The starting design, a 74-residue minibinder with two helices, could not be placed with any certainty on its target, the ribosome maturation factor RimM from Calditrichota.

Target sequence: MAEIHHPEYIAIGKFVRTRGTRGHLLAVPYSELPDRFLSLSTVYVETPLGMHGFVIEEVQIRPQGSVIKLKGVDTREAAAELVPCELWVPREQQIALPEDTYFIHDLIGLSVYDVEQGYVGELVEVIQNTGNDVYVVQEGAREVLIPAVGEFIKEVNLSERKMVVRLIEGMREEDAD

Starting sequence: NFNPDGGNLTLAEARRIYWEALVEAAAQVEARFPRIIRELRAAGASERTIARSEAKYEARMARMHRYIEMYRPQ

Binding was never measured, and every structure and outcome described here is a computed prediction.

The mutant A43I+R63M ranked level with the start, which remained the current lead. M63 in helix 2 lay against target E143 and L145, while I43 in helix 1 found no consistent partner. That packing brought no evident advantage in this background.

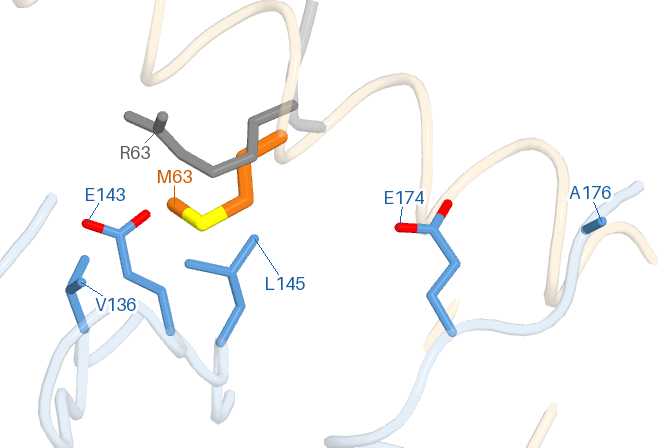
R63M beside target V136, E143 and L145, with the old side chain gray, the new one orange and target residues blue. The close-ups each come from a single predicted structure, whose polar contacts are dashed; the description keeps to bonds found in a majority of the models.

P4Q+A21V outperformed the start in silico and became the current lead. The binder now had a defined position, with V21 in helix 1 resting on target N132 and P147. Loop residue Q4 made no lasting contact, so valine's added nonpolar surface was the likelier cause, though neither replacement was tested alone.

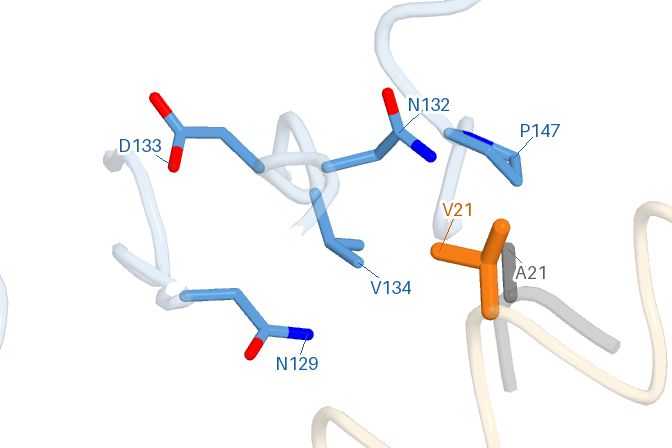
A21V with target N129, N132, V134 and P147.

Y18F+A25V, both in helix 1, ranked lower than the current lead. Without its hydroxyl, residue 18 lost a hydrogen bond to the backbone of target L145, and it also left target I168. V25 pressed more closely on target N129 and V134, but the binder moved and its E24 lost a hydrogen bond to target T130. The extra packing apparently did not offset these losses.

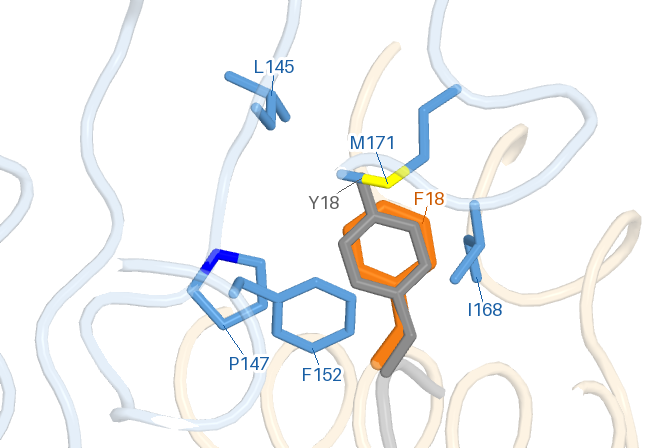
Y18F among target L145, P147, F152, I168 and M171, with the old binder overlaid on the new pose.

R32I+I36A underperformed badly in silico, leaving no reliable placement. In helix 1, R32 had donated a hydrogen bond to the backbone of target Q128, which an isoleucine side chain cannot do. I36 had lacked a regular target partner, making the loss of arginine the stronger suspect.

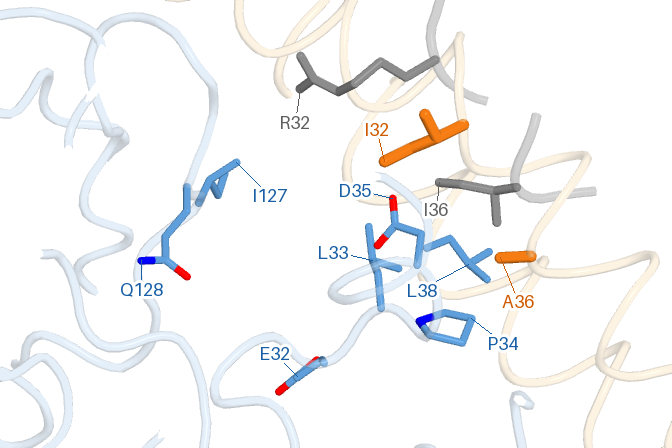
R32I+I36A with target residues including L33, P34, I127 and Q128.

M70R was expected to help and was carried forward. Methionine in helix 2 had only grazed target G170, whereas arginine hydrogen-bonded to that residue's backbone and formed a salt bridge with target E173. A long, positively charged donor seemed well suited to this acidic loop.

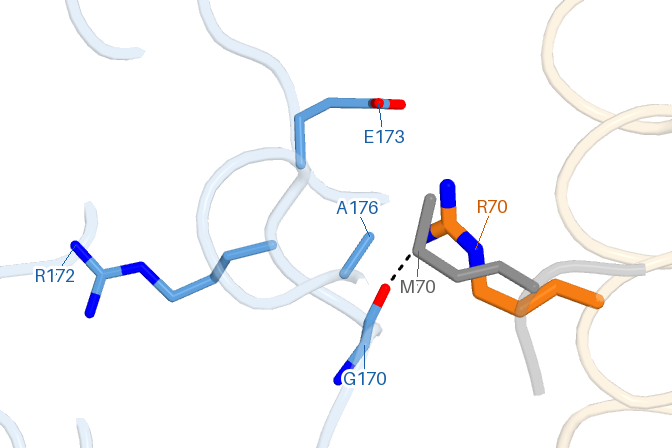
M70R beside target G170, R172 and E173.

With I17H+R35T+L40Y in helix 1, the design ranked lower. H17 kept the contact with target E151 and added F152, position 35 stayed unengaged, and Y40 gave up leucine's contact with target P63. The binder shifted, gaining interactions around target E125 but losing others at N132, I168 and M171. No single replacement could be blamed.

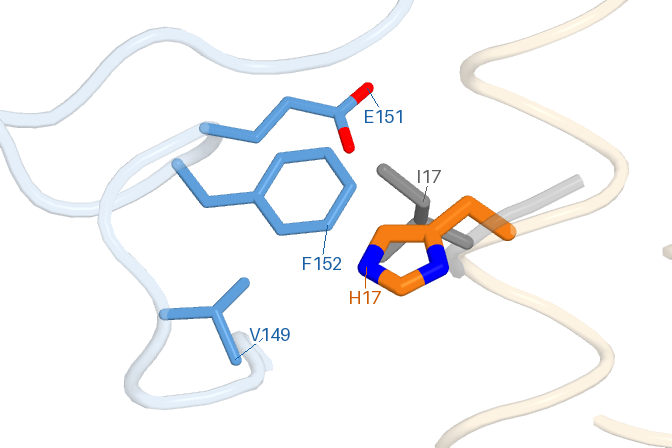
I17H with target V149, E151 and F152.

R63L+Y67L ranked far higher and became the current lead. In helix 2, L63 gave up a salt bridge to target E143 but nestled against E143, L145 and E173. L67 lost tyrosine's hydrogen bonds to the target backbone at E143 and M171, and only skimmed the surface. Smaller side chains may have let the helix settle better, since the binder moved and its R60 reached target V136, but the contacts hardly explained so large a gain.

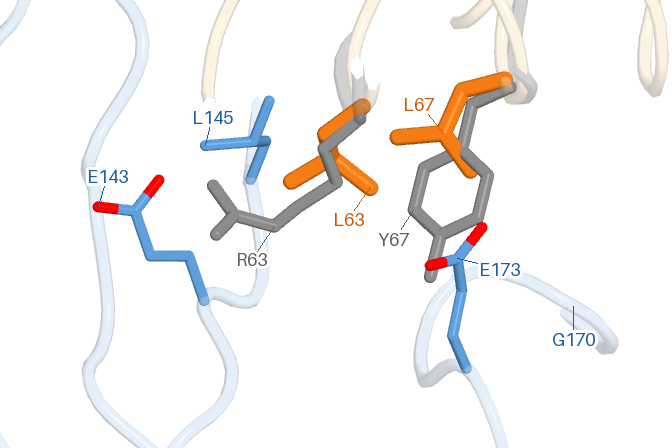
R63L+Y67L with target E143, L145, G170 and E173, the old binder superimposed on the new pose.

R15L+R32Q in helix 1 was expected to hurt. L15 still lay on target I168, but the shorter Q32 lost the backbone hydrogen bond to target Q128. As the binder moved, its Q28 also lost a backbone hydrogen bond to target T130. Arginine's reach at position 32 again appeared useful.

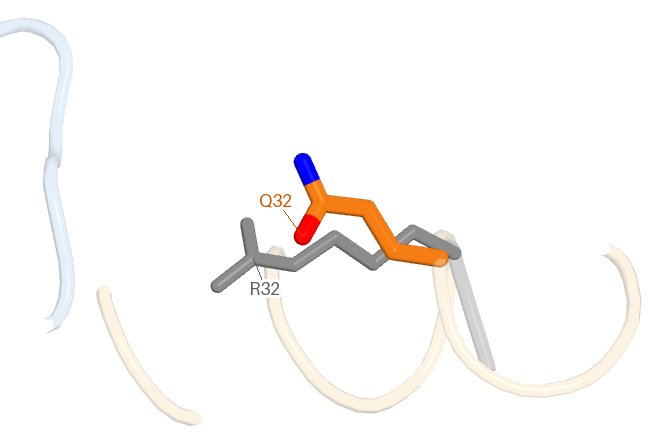
R32Q, with the old binder overlaid on the new pose and no target residue near enough to draw.

E24N+Y71R underperformed in silico. In helix 1, residue 24 switched its backbone hydrogen bond from target G131 to T130. In helix 2, R71 kept the bond to target E169 but lost those to G170 and M171, along with the ring's packing on I168. Neighboring binder R70 lost its hydrogen bond and salt bridge, suggesting that the ring had helped seat this end of the helix.

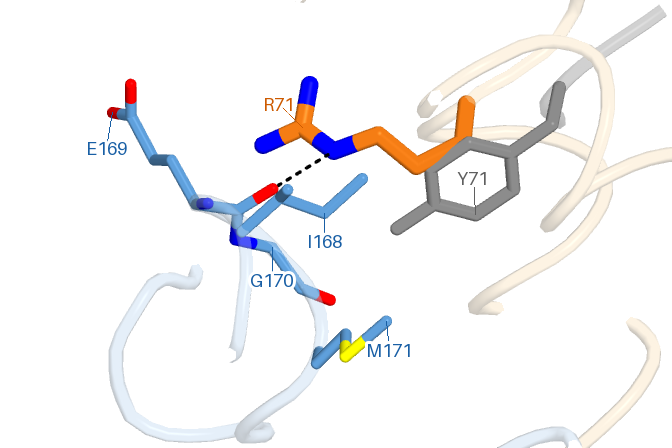
Y71R beside target I168, E169, G170 and M171.

I36W+Y71F left the ranking essentially unchanged and was not kept. W36, like isoleucine, held no lasting contact. F71 lost tyrosine's backbone hydrogen bonds yet covered target I168, G170 and M171, implying that the ring mattered more here than the hydroxyl.

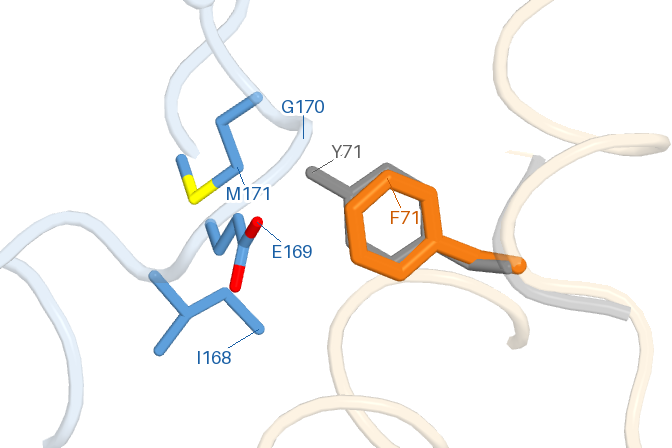
Y71F with target I168 through M171, the old binder superimposed on the new pose.

The loop replacements N1H+N8P were expected neither to help nor to hurt, and the current lead stood. Position 1 was unengaged either way. P8 lost asparagine's hydrogen bond and packing with target R166, so this contact appeared dispensable.

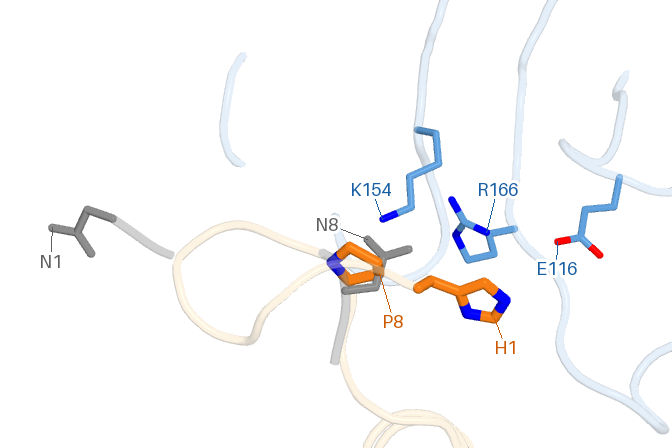
N1H+N8P with target E116, K154 and R166, the old binder overlaid on the new pose.

D5H+L22M+V29I ranked about the same and was set aside. Loop position 5 remained without a partner. In helix 1, M22 extended leucine's contact with target L145 to V134 and P147, and I29 sat more fully on target I127. These gains may have been cancelled as binder R15 left target I168 and binder R70 lost its salt bridge.

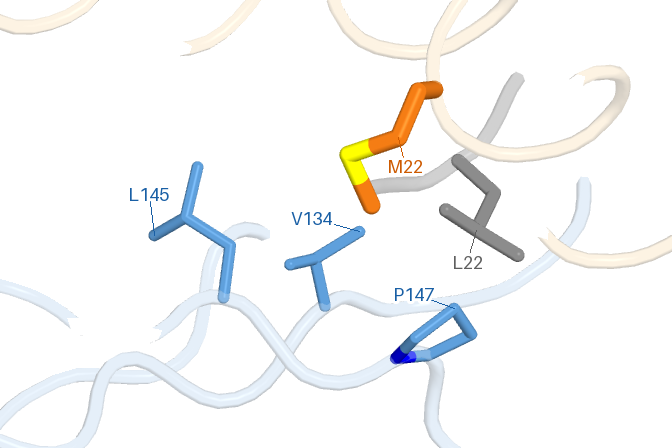
L22M beside target V134, L145 and P147.

N3D+I17L+Y71F outperformed the current lead in silico and replaced it. Where I17 had only brushed target V149 and F152, L17 rested on E151 and F152, and binder A14 gained contact with target I168. F71 again traded hydrogen bonds for packing, while loop position 3 stayed unengaged. Because Y71F had appeared in a neutral mutant, leucine was a plausible contributor, though its effect was not isolated.

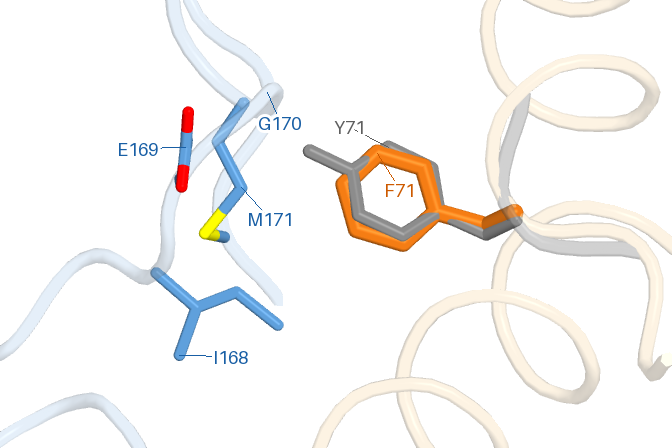
Y71F against target I168, E169, G170 and M171, with the old binder laid over the new pose.

I36F+L63K ranked lower. F36 found new contacts with target T47, P48 and C85. K63 hydrogen-bonded to the backbone of target E143 but left L145 and E173, and binder M64 also came off target L145. The new interactions probably did not repay the lost cover over this nonpolar strand residue.

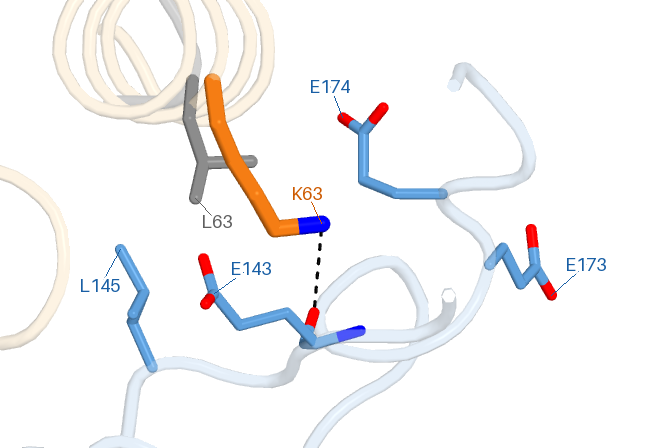
L63K with target E143, L145 and E173.

I36V+R60P was expected to hurt. R60 in helix 2 had formed salt bridges with target E125 and E143 while lying across I127, V136 and L145. Proline met only target L49, and it also tends to disrupt helices. These costs likely outweighed V36's new contacts with target E46, T47 and P48.

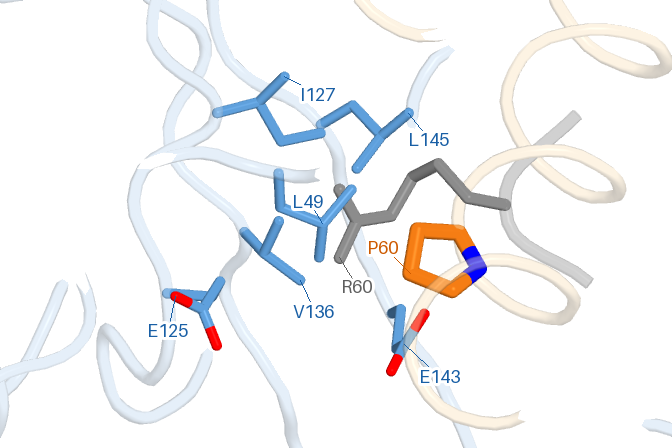
R60P with target L49, E125, I127, V136, E143 and L145.

The best design overall carried N3D+P4Q+I17L+A21V+R63L+Y67L+M70R+Y71F. It ranked far above the start and had a confidently predicted interface.

Final sequence: NFDQDGGNLTLAEARRLYWEVLVEAAAQVEARFPRIIRELRAAGASERTIARSEAKYEARMALMHRLIERFRPQ

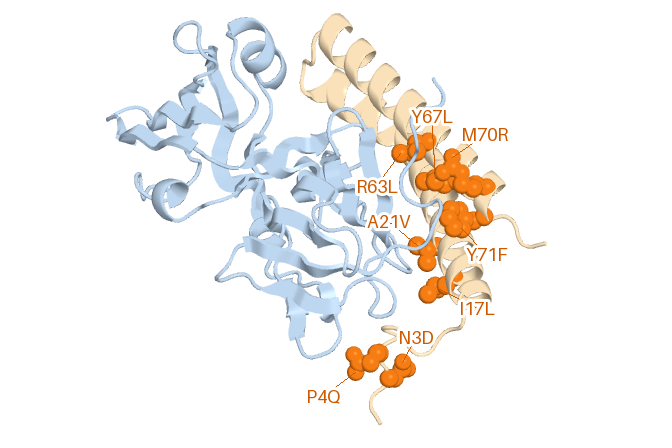
The final complex, with the target pale blue, the binder pale orange and side chains that differ from the start as orange spheres.

The predictions favored a binder that covered the target's nonpolar patch at L145, P147, F152, I168 and M171, with polar anchors around it. On helix 1, this meant aliphatic side chains at 17 and 21, tyrosine at 18 to combine packing with a backbone hydrogen bond, and Q28 and R32 to bond with the target loop at Q128 to T130. On helix 2, they favored leucines at 63 and 67, an aromatic ring at 71, and arginines at 60 and 70, the former pairing with target E125 and E143 and the latter with E173.

They disfavored mutants that removed the binder's Y18 hydroxyl, replaced R32, put proline at 60, or placed a positive charge at 63 or 71, although each of these changes came with another. Mutants with extra bulk at binder positions 22, 25, 29 or 36 brought no predicted gain, even when they added contacts.